# Swap by Swap: A Binder for a HIRAN Domain-Containing Protein

The target is the HIRAN domain-containing protein from the sponge Amphimedon queenslandica; the sequence shown may be one domain of it.

Target sequence: TIAELHQKKMDCCIRGFHVYQDIWNPVIGEQLSCVREPRNVVDKYAVAIVKSDGTVVGHLPKKISMAMSLFILRGGQITCIVTGKRRYSSDLIQGGLEIPCELSLKSKEKTELTKLLNRLTYLLLKIIACMCTKVL

Starting binder design: QKSPEELSEEIMREAMKTLKNKPTEKAIDAFFRLWLMSPKFFAKKVYEEAKKTGKSYEEVLEKYGFTELLSEKGKRLFLELIEKVKKEQ

The predicted pose of the binder on its target:
């Protein structure tokens, strides 16, 4: 029996464009790959976004980076497609640049995709519960 | 008058209240859109898509799951944010 590829799409952004803007001119519709950076001294869960030739052009948001890195480690595949023009990050005081994109999260194992989505959901609900308690 | 940043914070608080009570898959997906890309970005995107397609803001909001995510107060705040980003163009 041929194994089915399970997929989920997700709106996202490519972080760090201000570092790479001199070597990459993004084109809407351009497809890029996501690869783990386990030797990154700043963040061992960093996930780089790379062109077909291996050139790094940005990173996934830190907020989801660990979950995505572990998904890739366990055989998952993440690609992204540029969906918009550069913009300033809303959460960086210095005005960092980012590129809108759409992630495609794929796995031959449905359970691995389910684990990723559950982990993202749990992280979100945990943060919301903590923040709501402080506001009240 | 509230700034786009103040409106965005209120929108996120309204969205969090919904997720605390009713964390449906559609609402969670919508929240990730706002959390990762900001309410300001999607206010502009909703405006541009409504203009391009002729659809109402409500129809475009529904496409992105924001009608399920946001309370009536949250939707009013989001529409106000749309008007502010429209003027910045």
């Amino acid at each position: 029996t041929i194994a089915e590829l399970h997929q989920k799409k997700m709106d996202c952004c490519i972080r760090g464009f201000h570092v790479y803007q001199d070597i990459w001119n993004p084109v809407i519709g351009e497809q890029l790959s996501c690869v783990r950076e386990p030797r990154n001294v700043v963040d061992k869960y960093a996930v780089a976004i790379v062109k077909s030739d291996g050139t790094v052009v940005g990173h996934l948001p830190k907020k989801i980076s660990m979950a995505m890195s572990l998904f890739i480690l366990r055989g998952g595949q993440i690609t992204c497609i540029v969906t918009g023009k550069r913009r300033y990050s809303s959460d960086l005081i210095q005005g960092g640049l980012e590129i809108p994109c759409e992630l495609s999260l794929k796995s031959k194992e449905k359970t691995e995709l389910t684990k990723l989505l559950n982990r993202l959901t749990y992280l979100l609900l945990k943060i919301i519960a903590c923040m709501c308690t402080k506001v009240l | 008058q509230k700034s786009p940043e103040e409106l965005s914070e209120e929108i996120m608080r309204e969205a969090m209240k919904t997720l605390k009570n009713k964390p449906t898959e559609k609402a969670i997906d919508a929240f990730f859109r706002l959390w990762l890309m900001s309410p300001k970005f999607f206010a502009k995107k909703v405006y541009e898509e409504a203009k391009k397609t002729g659809k109402s803001y409500e129809e475009v909001l529904e496409k992105y799951g924001f009608t399920e995510l946001l309370s009536e107060k949250g939707k009013r705040l989001f529409l106000e944010l749309i008007e502010k980003v429209k003027k910045e163009q």

Every structure and binding effect below is computed, not measured, so experiments could tell a different story.

## 1. L36H with F41M

Q: The reference is, for now, the starting design. This mutant swaps a leucine in the binder's helix 2 for histidine (L36H) and a phenylalanine in helix 3 for methionine (F41M). How does it compare?

A: The pair is predicted to be very harmful, so the reference stays. In the reference, binder L36 sits against target P61 and I64, while binder F41 lies against target R87 and P100. The model cannot place the mutant reliably, so its new contacts can't be read. One likely factor is that histidine is more polar than leucine and suits a greasy spot less well. The two swaps come together, so neither can be blamed alone.

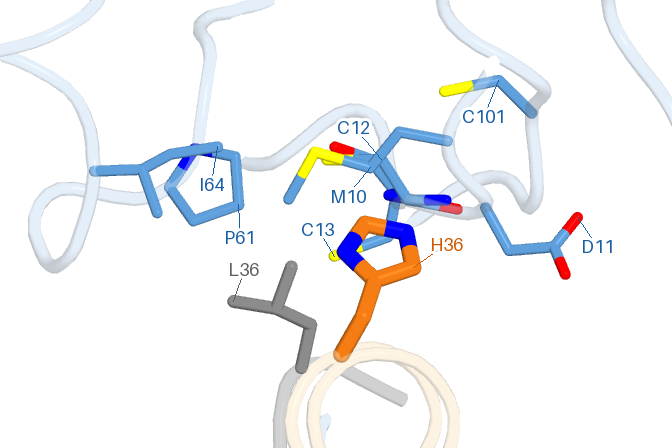
L36H in close-up, with the old side chain in gray, the new one in orange and target residues including P61 and I64 in blue; the mutant is laid onto the earlier design's pose. Each close-up shows one of several predicted models, with close polar atoms joined by dashes; some don't hold up in repeat predictions, and the text doesn't count them.

## 2. L36I with F42M

Q: Here L36 becomes isoleucine, which is equally greasy and the same size. In helix 3, F42 becomes methionine. What happens to binding?

A: Predicted binding is much weaker, and the reference is unchanged. L36 touches target P61 and I64; I36 leans on C12 and K63 instead. F42 has only a light contact with target D11, and M42 has no lasting one. Isoleucine branches closer to the backbone than leucine does, which may be why it reaches different neighbors. How much of the loss belongs to each swap is unknown.

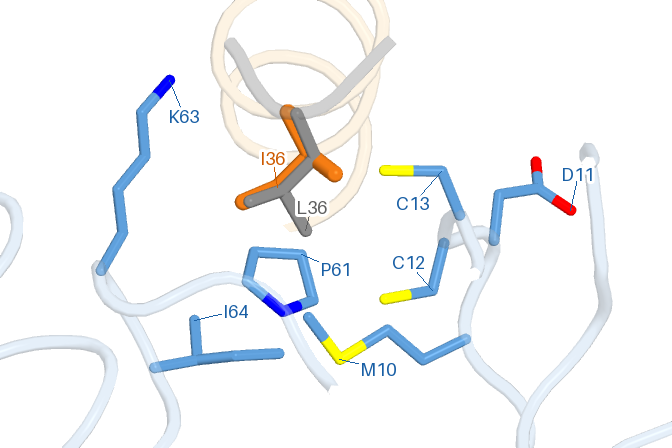
L36I in close-up, with target residues including C12, P61, K63 and I64.

## 3. L36I with S38F

Q: L36I returns, now joined by S38F, which puts a large aromatic ring in the loop after helix 2. Does the new partner change the result?

A: This mutant, too, is predicted to destabilize the complex strongly, and the reference holds. S38 only brushes target R87 and S90, and L36 has its usual contacts with P61 and I64. No trustworthy placement emerges for the mutant, so what F38 would touch is unknown. Phenylalanine is far bulkier than serine, and crowding in the loop is a possible cause. L36I has now been in two losing pairs but has never been tested alone.

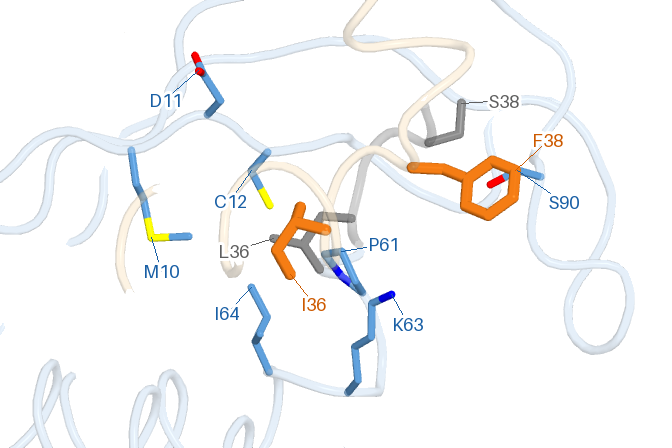
L36I and S38F in close-up, with target residues including P61, I64 and S90.

## 4. F31N with M37E

Q: Two helix 2 residues turn polar: F31 becomes asparagine, and M37, near the helix's end, becomes glutamate. Can the interface accept them?

A: The model says no: the pair is predicted to be very harmful, and the reference stays. F31 rests on target L124. M37 touches target D11, C12 and P100, and its backbone hydrogen-bonds to R87. The mutant's pose is too uncertain to show which contacts survive. A likely problem is that E37 brings a negative charge close to D11, which is also negative. F31N may contribute as well.

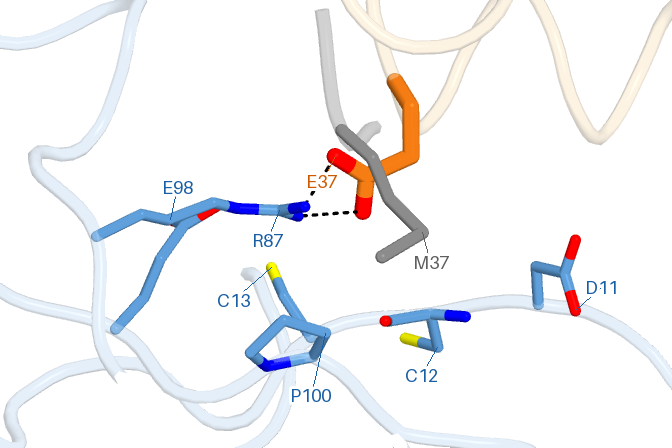
M37E in close-up, with target residues including D11, C12, R87 and P100.

## 5. R33Y with L36E

Q: This mutant trades a positive charge for an aromatic ring (R33Y) and a greasy side chain for a negative one (L36E), both in helix 2. What is the effect?

A: Predicted binding drops sharply, leaving the reference in place. R33 forms a salt bridge with target D11, and L36 fills the space by P61 and I64. The model gives no dependable pose for the mutant. Tyrosine has no positive charge to pair with D11, so losing that salt bridge is a reasonable suspect, though L36E could matter just as much.

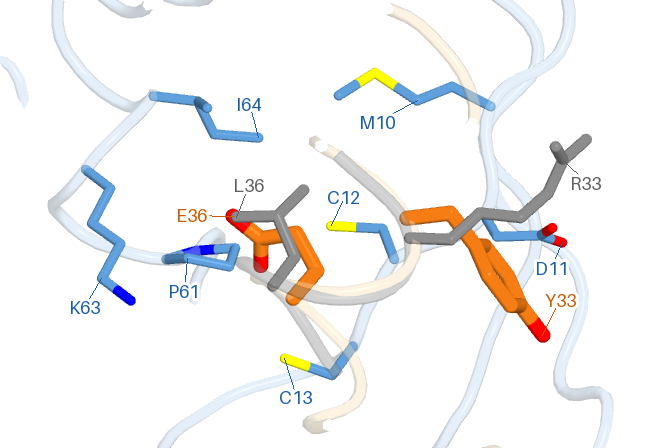
L36E and R33Y in close-up, laid onto the earlier design's pose, with target residues including D11, P61 and I64.

## 6. K20E with F41L

Q: In helix 1, K20E reverses a charge. In helix 3, F41L keeps a greasy side chain but removes the ring. Is either kind of change tolerated here?

A: Not in this combination, which is predicted to destabilize the complex by a wide margin. The reference carries on. K20 lies against target C132, and F41 against R87 and P100. The mutant's position is not predicted with any certainty. Leucine has no flat aromatic face to lay against R87 and P100, which may be part of the trouble. The charge reversal at 20 can't be ruled out.

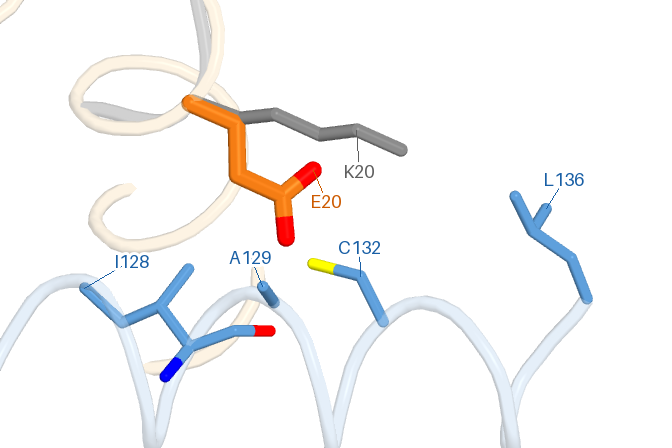
K20E in close-up, laid onto the earlier design's pose, with target residues I128, A129, C132 and L136.

## 7. K20N with I28Q

Q: Position 20 changes again, this time to neutral asparagine, and I28 in helix 2 becomes glutamine. How does this polar pair do?

A: It is predicted to be harmless: binding comes out about level with the reference, which therefore stays. N20 touches target I128, where K20 touched C132. I28 makes only slight contact with T121 and L124, whereas Q28 hydrogen-bonds to T121 and sits more firmly on L124. The polar glutamine can use T121's hydroxyl-bearing neighborhood, but that added contact brings no predicted gain.

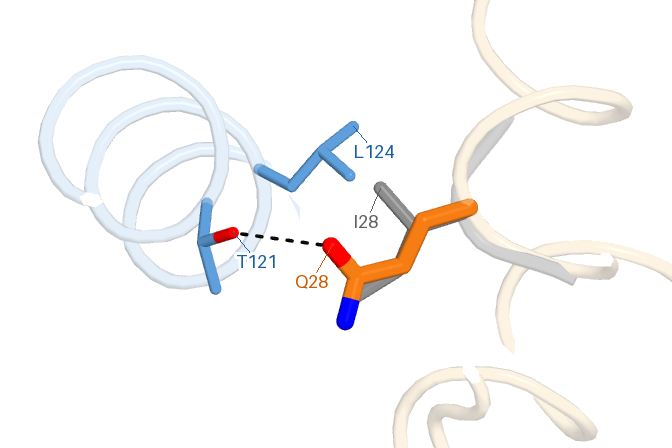
I28Q in close-up, with target residues T121 and L124.

## 8. F31W with F32N

Q: Two neighboring phenylalanines in helix 2 change: F31 to the larger aromatic tryptophan, F32 to small, polar asparagine. What follows?

A: Predicted binding is far weaker, and the reference is kept. W31 still rests on target L124, as F31 did. The clear loss is at 32, where F32 touches M10, L120 and L124 and N32 holds onto nothing. Binder L19 also lets go of I128. Asparagine is probably too small and polar to fill a greasy pocket. That points toward F32N, but the swaps were not separated.

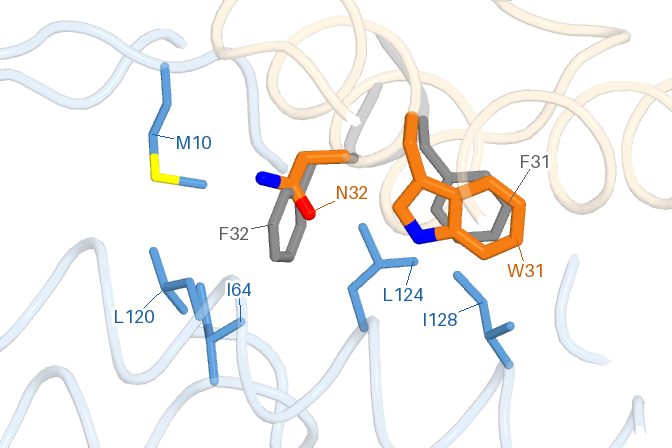
F32N and F31W in close-up, with target residues M10, I64, L120, L124 and I128.

## 9. M16L with K20I

Q: Helix 1 gets two greasy side chains, with M16 becoming leucine and K20 isoleucine. Does this help along the target's C-terminal helix?

A: The pair is predicted to be harmful, though less drastically than many others here, and the reference stays. L16 touches I127 and M131, where M16 touched I128 and M131. I20 keeps C132 and adds I128, and binder I28 settles on L124. Against that, L19 loses I128 and F32 loses M10. With gains and losses side by side, the contacts don't settle why the balance is unfavorable.

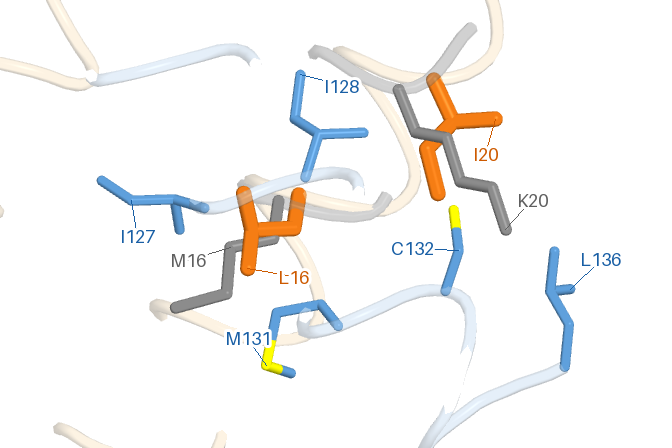
M16L and K20I in close-up, with target residues I127, I128, M131, C132 and L136.

## 10. L19H with F41N

Q: L19 in helix 1 becomes histidine, and F41 in helix 3 becomes asparagine. Can these more polar side chains stand in?

A: The model predicts a severe loss of binding, so the reference is untouched. L19 sits on target I128, but H19 finds no stable partner. N41 keeps R87 and gives up P100. Elsewhere, F32 leaves M10, L36 leaves I64 and M37 leaves C12, while W35 gains I64. Swapping greasy side chains for polar ones plausibly loosens the fit, but the share due to each swap is unclear.

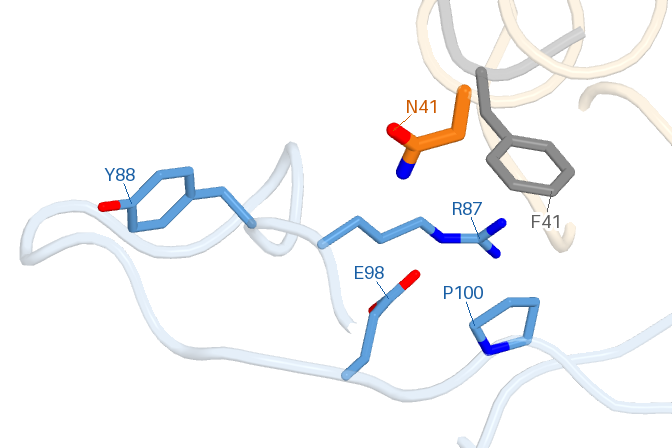
F41N in close-up, with target residues R87, Y88, E98 and P100.

## 11. M16F with I28F

Q: This mutant places bulky phenylalanines at 16 in helix 1 and 28 in helix 2. Is more greasy surface better?

A: Not according to the prediction, which has the complex strongly destabilized; the reference remains. Yet contacts increase. F16 keeps I128 and M131 and adds C132, and F28 presses on T121, L124 and L125. L36 also reaches C12, and M37 reaches C13. The one listed loss is R33's packing against D11. Contacts alone don't explain the result, though two larger rings may force the helices into a poorer fit.

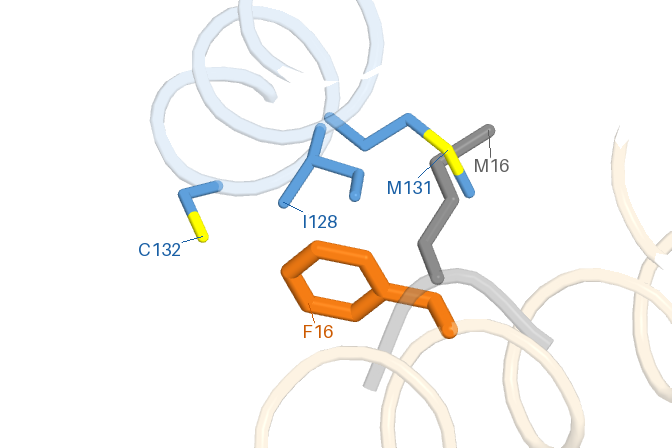
M16F in close-up, with target residues I128, M131 and C132.

## 12. S38A with F42R

Q: S38, in the loop, loses its hydroxyl by becoming alanine, and F42 in helix 3 becomes positively charged arginine. What does the model make of it?

A: Predicted binding is much weaker, and the reference is still the starting design. Both original residues have light contacts: S38 with R87 and S90, F42 with D11. An arginine near D11 might look attractive on charge grounds, but the mutant has no reliable pose to show whether they meet. The contacts leave this result unexplained.

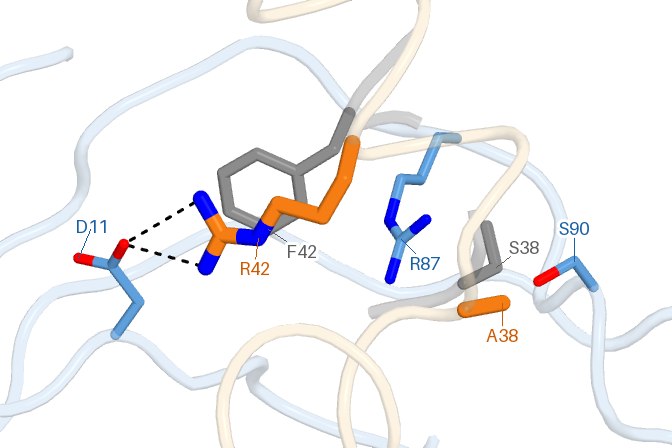
S38A and F42R in close-up, with target residues D11, R87 and S90.

## 13. W35Y with F41Y

Q: Two aromatic residues become tyrosines: W35 in helix 2 and F41 in helix 3. How does the mutant fare?

A: The pair is predicted to be helpful, with clearly stronger binding. It becomes the new reference, carrying Y35 and Y41 forward. Y35 keeps K63 and I127 but gives up W35's contact with L124 and its backbone hydrogen bond to K63. Y41 stays on R87 and P100. Nearby, E25 gains L117 and I28 gains T121 and L124, while M37 loses D11. Tyrosine keeps an aromatic ring at both sites, which may preserve the essentials; the separate contributions are unknown.

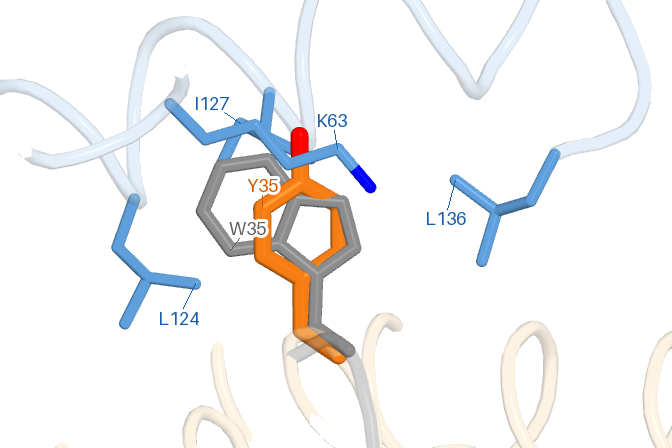
W35Y in close-up, with target residues K63, L124, I127 and L136.

## 14. E9D with D29F

Q: On top of Y35 and Y41, E9 in helix 1 becomes aspartate, keeping its charge, and D29 in helix 2 becomes phenylalanine. What changes?

A: The mutant is predicted to stabilize the complex further, so it is the new reference, and D9 and F29 are carried forward. Position 9 has no steady target contact before or after. D29 forms a salt bridge with target K8; F29 gives that up and lies against K8 and M10 instead. E25 also packs more closely against K8. A greasy ring is a natural match for M10, which may outweigh the lost charge pair, though D29F was not tested alone.

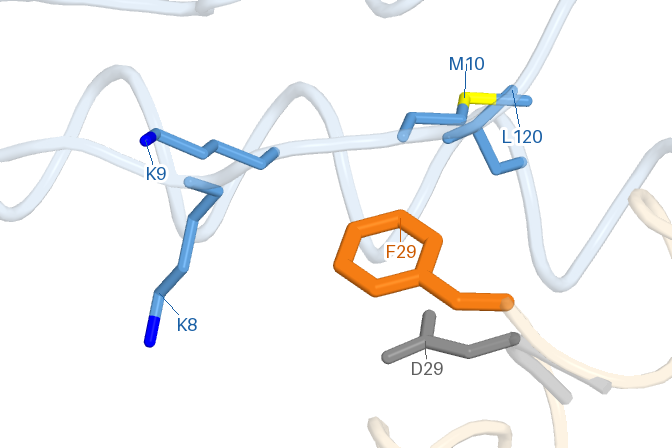
D29F in close-up, with target residues K8, K9, M10 and L120.

## 15. Y35F with Y41A

Q: Starting from the updated reference, Y35 loses only its hydroxyl by becoming phenylalanine, while Y41 shrinks to alanine. Are those tyrosine features needed?

A: It appears so for at least one of them: the pair is predicted to be very harmful, and the reference stays. Y35 hydrogen-bonds to K63 and touches I127, while Y41 covers R87 and P100. The mutant cannot be placed with confidence. Alanine has no ring to cover R87 and P100, a likely weakness, but F35 also lacks the hydroxyl, and the test can't divide the loss.

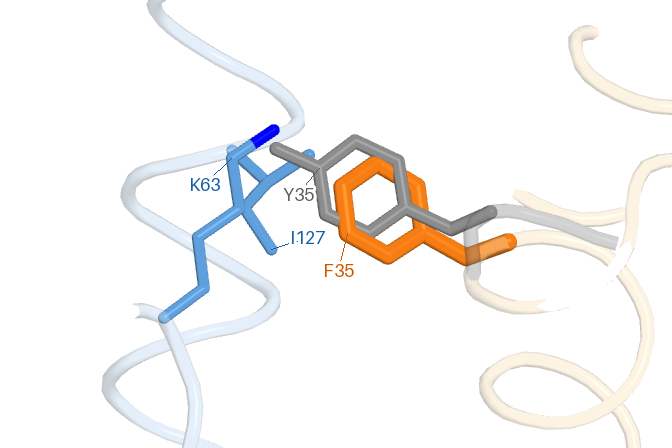
Y35F in close-up, with target residues K63 and I127.

## 16. E25V with F29V

Q: Two helix 2 residues become valine: charged E25 and aromatic F29. Will a small greasy side chain do at both places?

A: Predicted binding falls steeply, and the reference is retained. E25 has a salt bridge with K8 and also touches L117; V25 keeps only L117. F29 lies on K8 and M10, whereas V29 makes just slight contact with K9 and M10. F31 also loses I127. Valine can't pair with K8's charge, which probably costs something, as may the smaller side chain at 29.

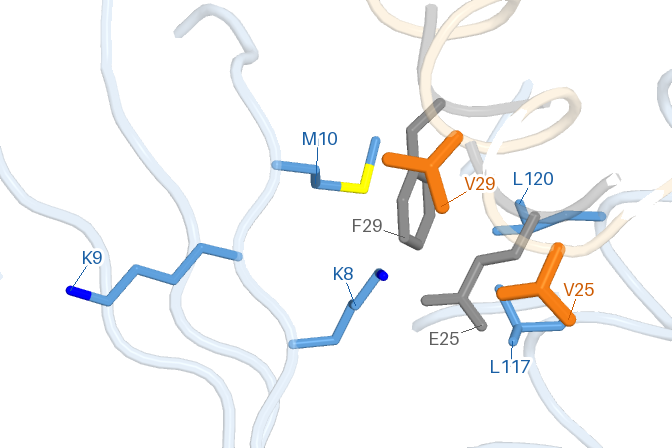
F29V and E25V in close-up, with target residues including K8, M10 and L117.

## The best design

The best design overall is the mutant from trial 14. It differs from the start by four swaps, E9D, D29F, W35Y and F41Y, and its predicted binding is stronger than the starting design's.

Final binder sequence: QKSPEELSDEIMREAMKTLKNKPTEKAIFAFFRLYLMSPKYFAKKVYEEAKKTGKSYEEVLEKYGFTELLSEKGKRLFLELIEKVKKEQ

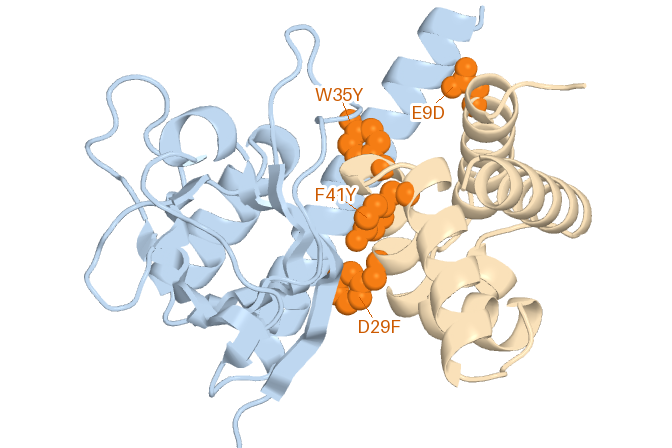
The whole final complex, with the target in pale blue, the binder in pale orange and the side chains that differ from the start as orange spheres.

## What this target wants from a binder

The predictions favor a binder whose helix 2 carries most of the interface, with helices 1 and 3 supporting it. Nearly every swap was tested in a pair, so these lessons are leads rather than proofs.

At the center, F31 and F32 meet the greasy side chains of target helix residues such as L120 and L124. Keep large aromatics here, and avoid asparagine, above all at 32. L36 fits by P61 and I64; histidine, glutamate and even isoleucine all appear in losing pairs.

At the charged edge, keep E25 to pair with K8 and R33 to pair with D11. Position 29 favors phenylalanine, against K8 and M10, over aspartate or valine.

Tyrosine is the favored choice at 35, by K63 and I127, and at 41, by R87 and P100. At 41, methionine, leucine, asparagine and alanine all sit in losing pairs, so an aromatic ring looks valuable there. M37 is best left greasy, since glutamate does badly beside D11.

In helix 1, M16 and L19 suit the greasy stretch around L124, I128 and M131. Larger is not automatically better, as the paired phenylalanines at 16 and 28 show. Position 20 looks more forgiving, because asparagine there is harmless alongside I28Q. S38 and F42 touch the target lightly, yet every mutant that changes them does poorly, so leave them alone until single swaps say otherwise.